The site on vibriobactin-specific isochorismatase poses a mixed chemical problem. A β-strand offers backbone hydrogen bonds, a neighbouring helix and loops present nonpolar side chains, and charged groups lie among them. The binder, a nanobody, has to cover this surface without stranding polar groups away from water.

Target sequence: MIWLDKTRYSAFAGTNLAILLKERNIEEVHLVGVCTDICILHTAVDAYNLGISTVIYANAVASFDAAGHDWALRHFEHTLGATVVK

Starting nanobody: QVQLVESGGGSVQAGGSLRLSCAASGNDYIEIEMGWFRQGPGKEREGVASIDIDDDPPYYTDSVKGRFTISQDNAKNTIYLQMNSLKPEDTAMYFCAGLFLSPESDKSVLVGAYWGRGTQVTVSS

This is the structural model for those sequences.
Amino acid sequence: MIWLDKTRYSAFAGTNLAILLKERNIEEVHLVGVCTDICILHTAVDAYNLGISTVIYANAVASFDAAGHDWALRHFEHTLGATVVK
Amino acid sequence: QVQLVESGGGSVQAGGSLRLSCAASGNDYIEIEMGWFRQGPGKEREGVASIDIDDDPPYYTDSVKGRFTISQDNAKNTIYLQMNSLKPEDTAMYFCAGLFLSPESDKSVLVGAYWGRGTQVTVSS
Repeated sequence: MIWLDKTRYSAFAGTNLAILLKERNIEEVHLVGVCTDICILHTAVDAYNLGISTVIYANAVASFDAAGHDWALRHFEHTLGATVVK
Repeated sequence: QVQLVESGGGSVQAGGSLRLSCAASGNDYIEIEMGWFRQGPGKEREGVASIDIDDDPPYYTDSVKGRFTISQDNAKNTIYLQMNSLKPEDTAMYFCAGLFLSPESDKSVLVGAYWGRGTQVTVSS
């Protein structure tokens, strides 16, 4: 199991998430939970690299680091081309 | 949304046992992975044990192998951590965490990472 390993924060890393999404012909993932600038960020980057569209709900993600949270939200939108719903 | 609630923490002497529970509640989700983290005094949070959906053997961090056992009751949406041969070093706040998938539409899903509020385990020598 890699998702809970401190060196791999992505929901895709070492899980069968990518396989589940392919089996269901999923083209878009909506991300919620914690932490915005750690698990959510790394998951969004992996989705981007897999060609899967992402939607992040700004009111449904959180972080212990306010600056990291704000930076990650901008990064999702401006660098990853994700939809950030405010 | 999924909520995770831990229970079963407490104080025990070294060599003793405790069983933690984590109940997951929510609507229309598929559990991808659930597990336990812990954070000791002055330490970073670390993974302890986990179970995933595809019947792989459970993961354990090295320091708990042979002493801790993670298990799951699918009918109750609950995971357990049986902690045997406890040591003072196991003293920590124990958190349940999970990764869940739920439908959004024919072509989209929601992926959520959720954490419980924690349950304290104290092992005295």

Numbering is sequential along each chain, not by an antibody scheme. All structures and effects on binding are computed estimates, and none is measured. Substitutions are always in the binder, and the starting design is the first running best.

## Variant 1

Ser108→Asn and Leu110→Tyr alter CDR3 where it lies along the target strand, the serine against Glu28 and the leucine against His30 and Val32. With this pair, predicted affinity falls. No reliable pose emerges. The larger side chains may crowd the strand, though their effects cannot be separated.

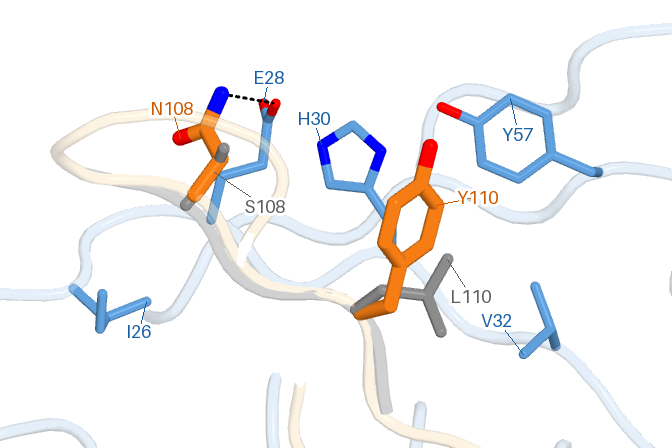
Ser108→Asn and Leu110→Tyr near target Glu28, His30 and Val32, with old side chains gray, new ones orange and target residues blue. These views use one predicted model apiece and draw its polar contacts as dashes; the text follows the consensus of the predictions, so the two can differ.

## Variant 2

Ser50→Lys replaces a CDR2 contact with target Leu4, and Leu110→Ser replaces the contact with target His30 and Val32. Set against the running best, this variant is a weaker predicted binder. Its placement is uncertain. A charge beside Leu4 or the loss of leucine's nonpolar surface could each be responsible.

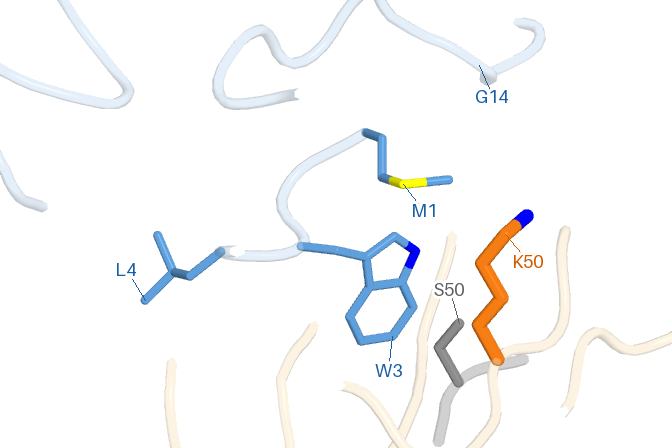
Ser50→Lys near target Met1, Trp3 and Leu4.

## Variant 3

Ser108→Thr adds a methyl group to the residue touching target Glu28. The prediction is affinity-neutral, and the serine stays. Threonine, a good strand former, also reaches target His30, but binder Glu104 loses its contact there, so the changes may cancel.

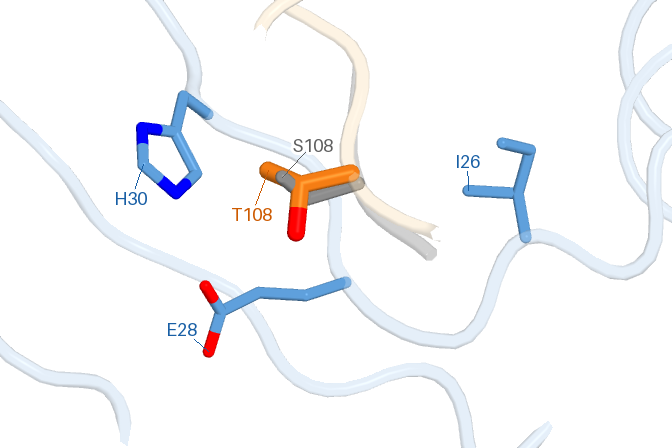
Ser108→Thr near target Ile26, Glu28 and His30.

## Variant 4

Gly112→Val puts a branched side chain at a CDR3 position that only grazes target Val32. For modelled binding, this is detrimental. The variant finds no dependable pose, perhaps because this stretch needs glycine's small size or backbone freedom.

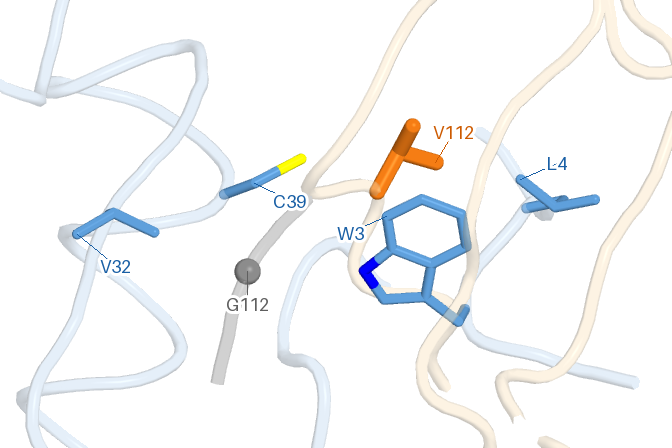
Gly112→Val, overlaid on the earlier design's pose, near target Trp3, Leu4, Val32 and Cys39.

## Variant 5

Asp54→His changes a CDR2 residue that brushes Asn16 in the target helix. The binder is predicted to bind just as tightly, and the aspartate stays. Histidine rests against Asn16 and hydrogen-bonds to it, but that bond may merely replace one with water.

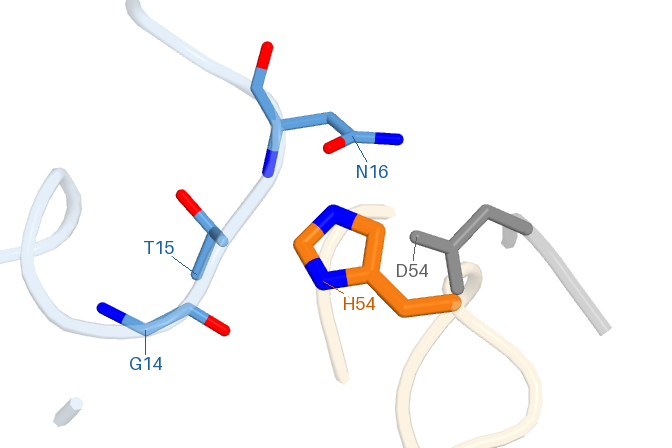
Asp54→His near target Gly14, Thr15 and Asn16.

## Variant 6

Gly35→Asp changes a CDR1 position with no steady target contact, while Gly98→Ala changes a CDR3 position that skims target Trp3. The variant shows unchanged predicted binding and is not kept. Asp35 now skims Trp3, and Ala98 makes no lasting contact. Elsewhere, binder Asp54 and Tyr114 gain contacts while Trp115 loses one, apparently an even trade.

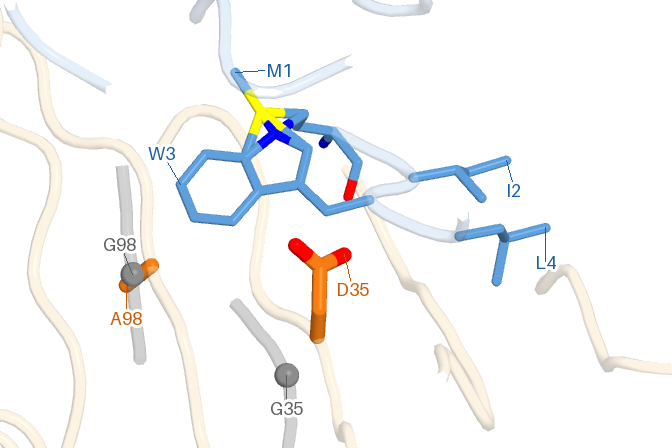
Gly35→Asp and Gly98→Ala near target Met1, Ile2, Trp3 and Leu4.

## Variant 7

Asp54→Ile and Gly112→Pro replace residues lightly touching target Asn16 and Val32, respectively. With both, computed affinity drops. The complex cannot be placed confidently. Proline restricts the backbone and is a plausible cause, given the result with valine at 112, but Ile54 may contribute.

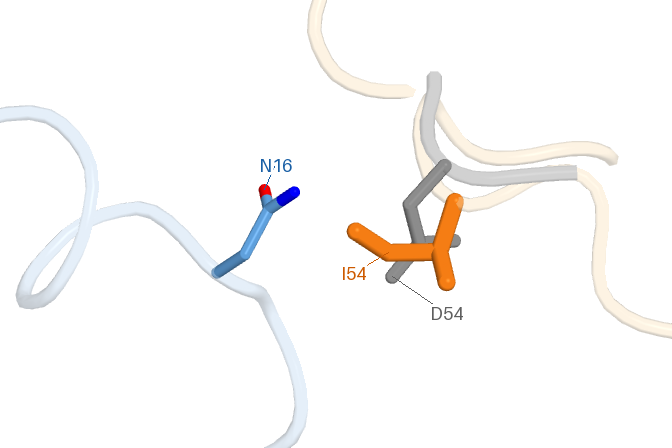
Asp54→Ile, overlaid on the earlier design's pose, near target Asn16.

## Variant 8

Val111→Thr changes a CDR3 residue that sits against target Leu17 and forms backbone hydrogen bonds with His30 and Val32. Compared with the running best, the variant is a weaker predicted binder. No convincing pose remains. Threonine has nearly valine's shape, so the likely cost is a hydroxyl in nonpolar surroundings.

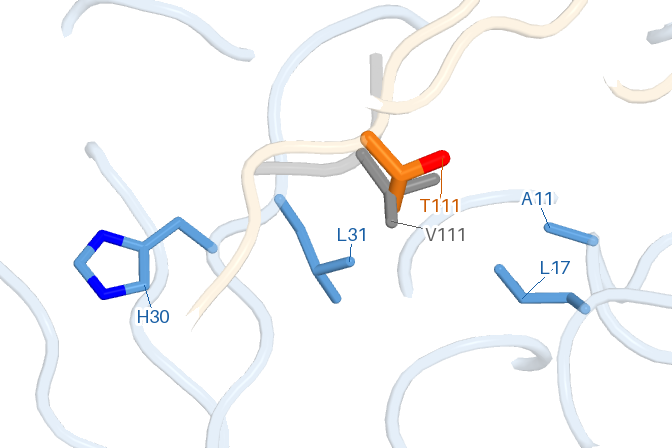
Val111→Thr near target Ala11, Leu17, His30 and Leu31.

## Variant 9

Asp52→Arg and Pro57→Arg change two CDR2 residues, neither in steady contact with the target. The pair is predicted to be affinity-enhancing and becomes the running best. Arg52 hydrogen-bonds to the backbone of target Gly14, while Arg57 makes no steady contact. Binder Leu101 gains target Leu20, and binder Ala113 loses its backbone bond to Val34. Arginine's reach toward a backbone carbonyl may help, but neither substitution is tested alone.

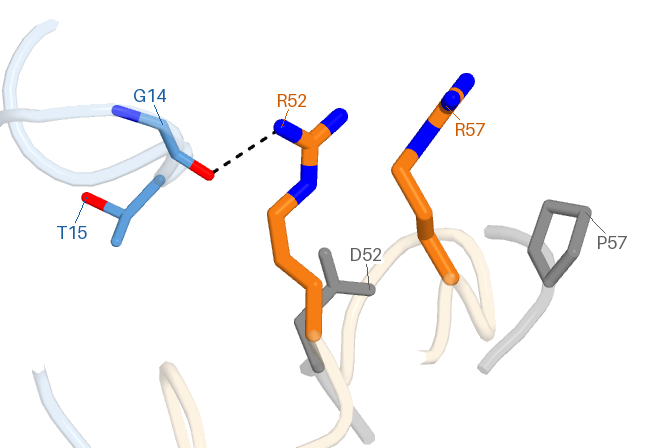
Asp52→Arg and Pro57→Arg near target Gly14 and Thr15.

## Variant 10

Ile30→Asp puts a charge on a CDR1 residue that grazes target Arg24. For predicted binding it is neutral, so the isoleucine stays. Asp30 forms a salt bridge with Arg24, but binder Leu101 leaves target Leu20. An exposed ion pair may only just repay that loss.

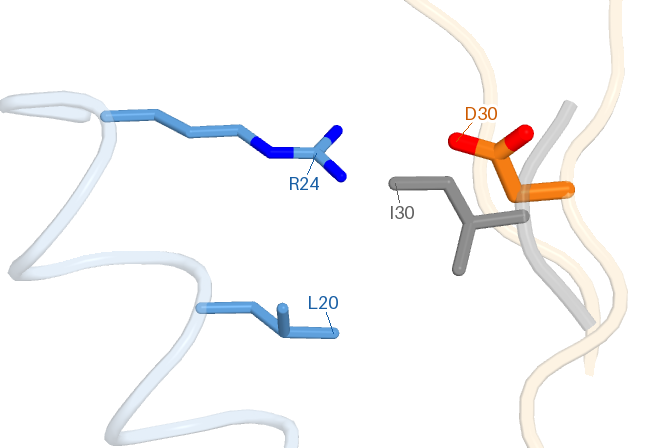
Ile30→Asp near target Leu20 and Arg24.

## Variant 11

Glu104→Leu and Ala113→Asp both fall in CDR3. The glutamate lies against target His30, and the alanine touches Trp3 and makes a backbone bond to Val32. With these substitutions, the binder appears in the model to bind more tightly, and both are carried forward. Leu104 keeps the His30 contact. Asp113 trades alanine's contacts for packing against target Met1 and a hydrogen bond to the Val34 backbone, while binder Ser50 and Leu99 lose contacts with Met1 and Ile2. Either nonpolar cover for His30 or the new bond could explain the gain.

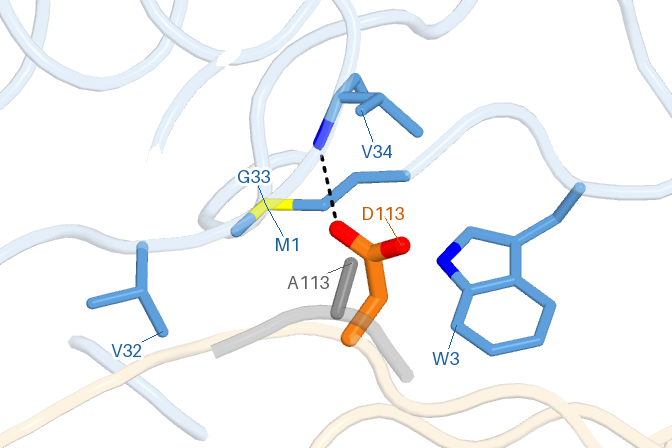
Ala113→Asp near target Met1, Trp3, Val32 and Val34.

## Variant 12

Glu33→Met replaces a CDR1 contact with target Trp3, and Gly98→Phe enlarges a residue now without a steady contact. Modelled binding is unchanged, and neither is kept. Met33 only brushes target Ile2, Gly14 and Thr15, and Phe98 brushes Ile2, so the added nonpolar surface probably buries little.

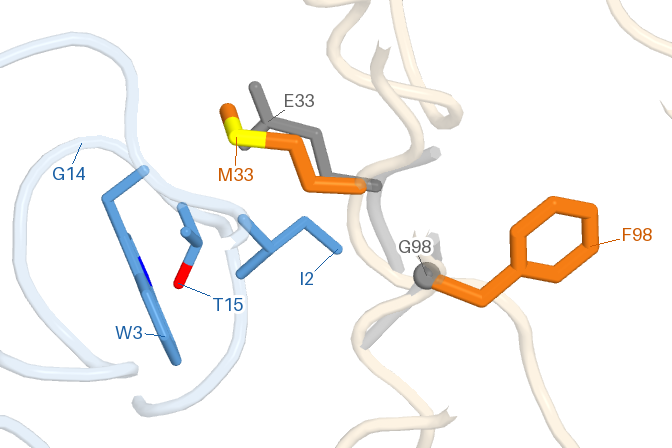
Glu33→Met and Gly98→Phe near target Ile2, Trp3, Gly14 and Thr15.

## Variant 13

Leu104→Asp and Ser108→Thr alter the residues resting on target His30 and Glu28, respectively. Predicted affinity falls. Thr108 again touches both, and binder Ile32 gains target Leu17, but Asp104 scarcely reaches His30. Since threonine alone was neutral in the starting design, the short, charged aspartate is the likelier cause.

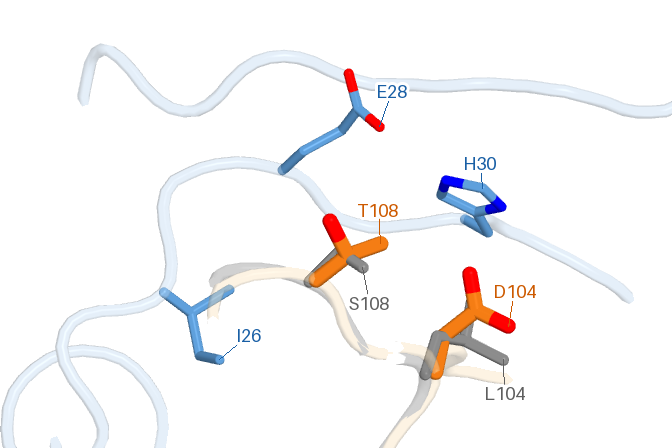
Leu104→Asp and Ser108→Thr near target Ile26, Glu28 and His30.

## Variant 14

Ile30→Tyr enlarges a residue that lightly touches target Leu20 and Arg24. The variant is predicted to be equivalent to the running best and is set aside. Tyr30 lies against Leu20 and hydrogen-bonds to target Asn16, and binder Phe37 gains target Leu4. These added contacts do not explain the flat result.

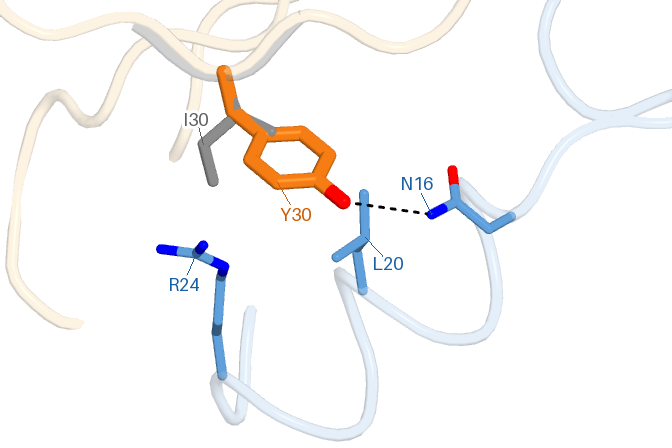
Ile30→Tyr near target Asn16, Leu20 and Arg24.

## Variant 15

Asp54→Asn changes a residue that now packs against and hydrogen-bonds to target Asn16. Val111→Trp changes one nestled against target Leu17 and Val29. The pair is predicted to be strongly affinity-reducing. Asn54 keeps only the hydrogen bond. Trp111 retains the backbone bonds to His30 and Val32 but meets target Ala11 and Leu31 instead. Binder Ile32 and Leu99 lose contacts, Leu101 shifts from target Leu20 to Leu17, and binder Arg57 approaches the like-charged target Arg8. The bulky indole probably forces this rearrangement, although it is not tested alone.

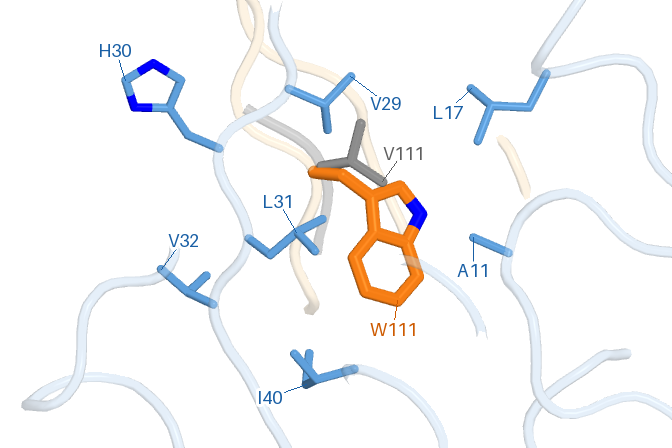
Val111→Trp near target Ala11, Leu17, Val29 and Leu31.

## Variant 16

Lys107→Arg changes a CDR3 residue that packs against target Glu27, forms a salt bridge with it, and makes backbone bonds to Glu27 and Glu28. The computed effect on binding is neutral, and the lysine stays. Arginine preserves all these interactions, suggesting that either long cation serves.

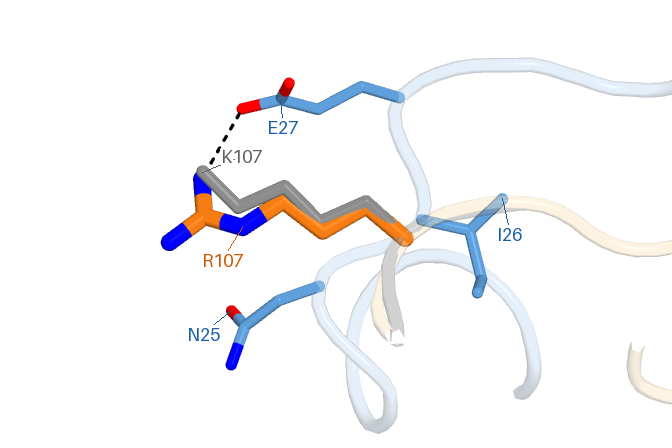
Lys107→Arg near target Asn25, Ile26 and Glu27.

## Variant 17

Tyr29→Phe removes a hydroxyl from a CDR1 residue with no steady target contact. The binder is predicted to bind more tightly, and the substitution is kept. Phe29 also stays clear of the target, while binder Asp113 gains a hydrogen bond to the backbone of target Met1. The effect is presumably indirect, and the contacts do not show how it arises.

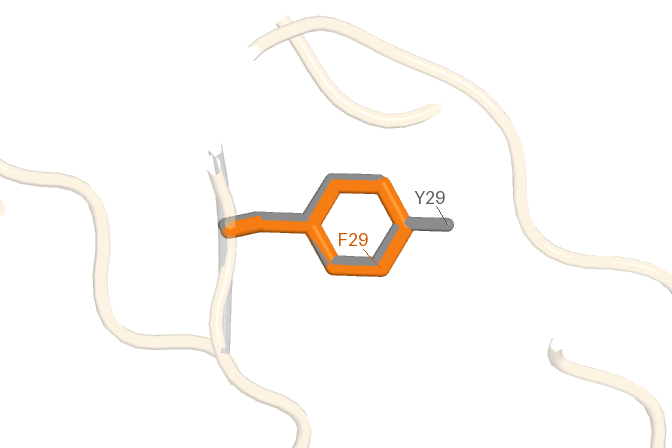
Tyr29→Phe, with no target residue close enough to be drawn.

## What this target wants

The best design overall carries Tyr29→Phe, Asp52→Arg, Pro57→Arg, Glu104→Leu and Ala113→Asp. Its predicted binding is far better than that of the starting design, with moderate confidence in the interface.

Final nanobody: QVQLVESGGGSVQAGGSLRLSCAASGNDFIEIEMGWFRQGPGKEREGVASIRIDDDRPYYTDSVKGRFTISQDNAKNTIYLQMNSLKPEDTAMYFCAGLFLSPLSDKSVLVGDYWGRGTQVTVSS

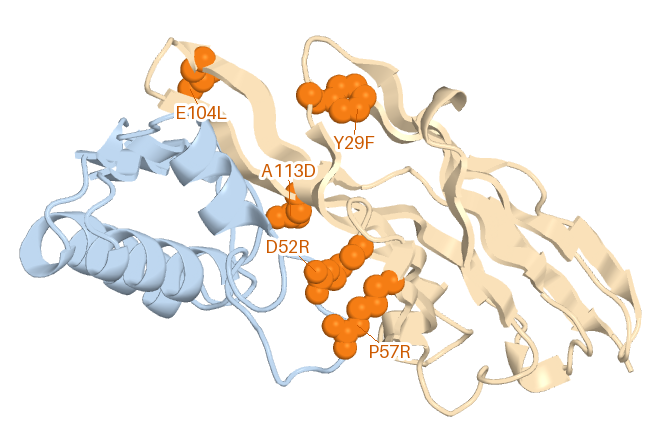
The final complex, with the target pale blue, the binder pale orange and side chains that differ from the start as orange spheres.

The predictions favor a CDR3 that pairs with the target strand through the backbones of binder residues 107, 109 and 111. Along it they favor lysine or arginine at 107 for target Glu27, serine or threonine at 108, leucine at 110 over target His30 and Val32, a compact nonpolar valine at 111 against target Leu17 and Val29, and glycine at 112.

Around this core, the favored design has Leu104 on target His30, Asp113 bonded to the Met1 and Val34 backbones, and Arg52 reaching the Gly14 backbone, although each arrives as part of a pair. Phe29 is favored without touching the target, and new polar contacts from binder positions 30 and 54 bring no predicted gain. The predictions argue against a hydroxyl at 111 and valine at 112. Less directly, because these come with other substitutions, they discourage tryptophan at 111, proline at 112, aspartate at 104 and tyrosine or serine at 110.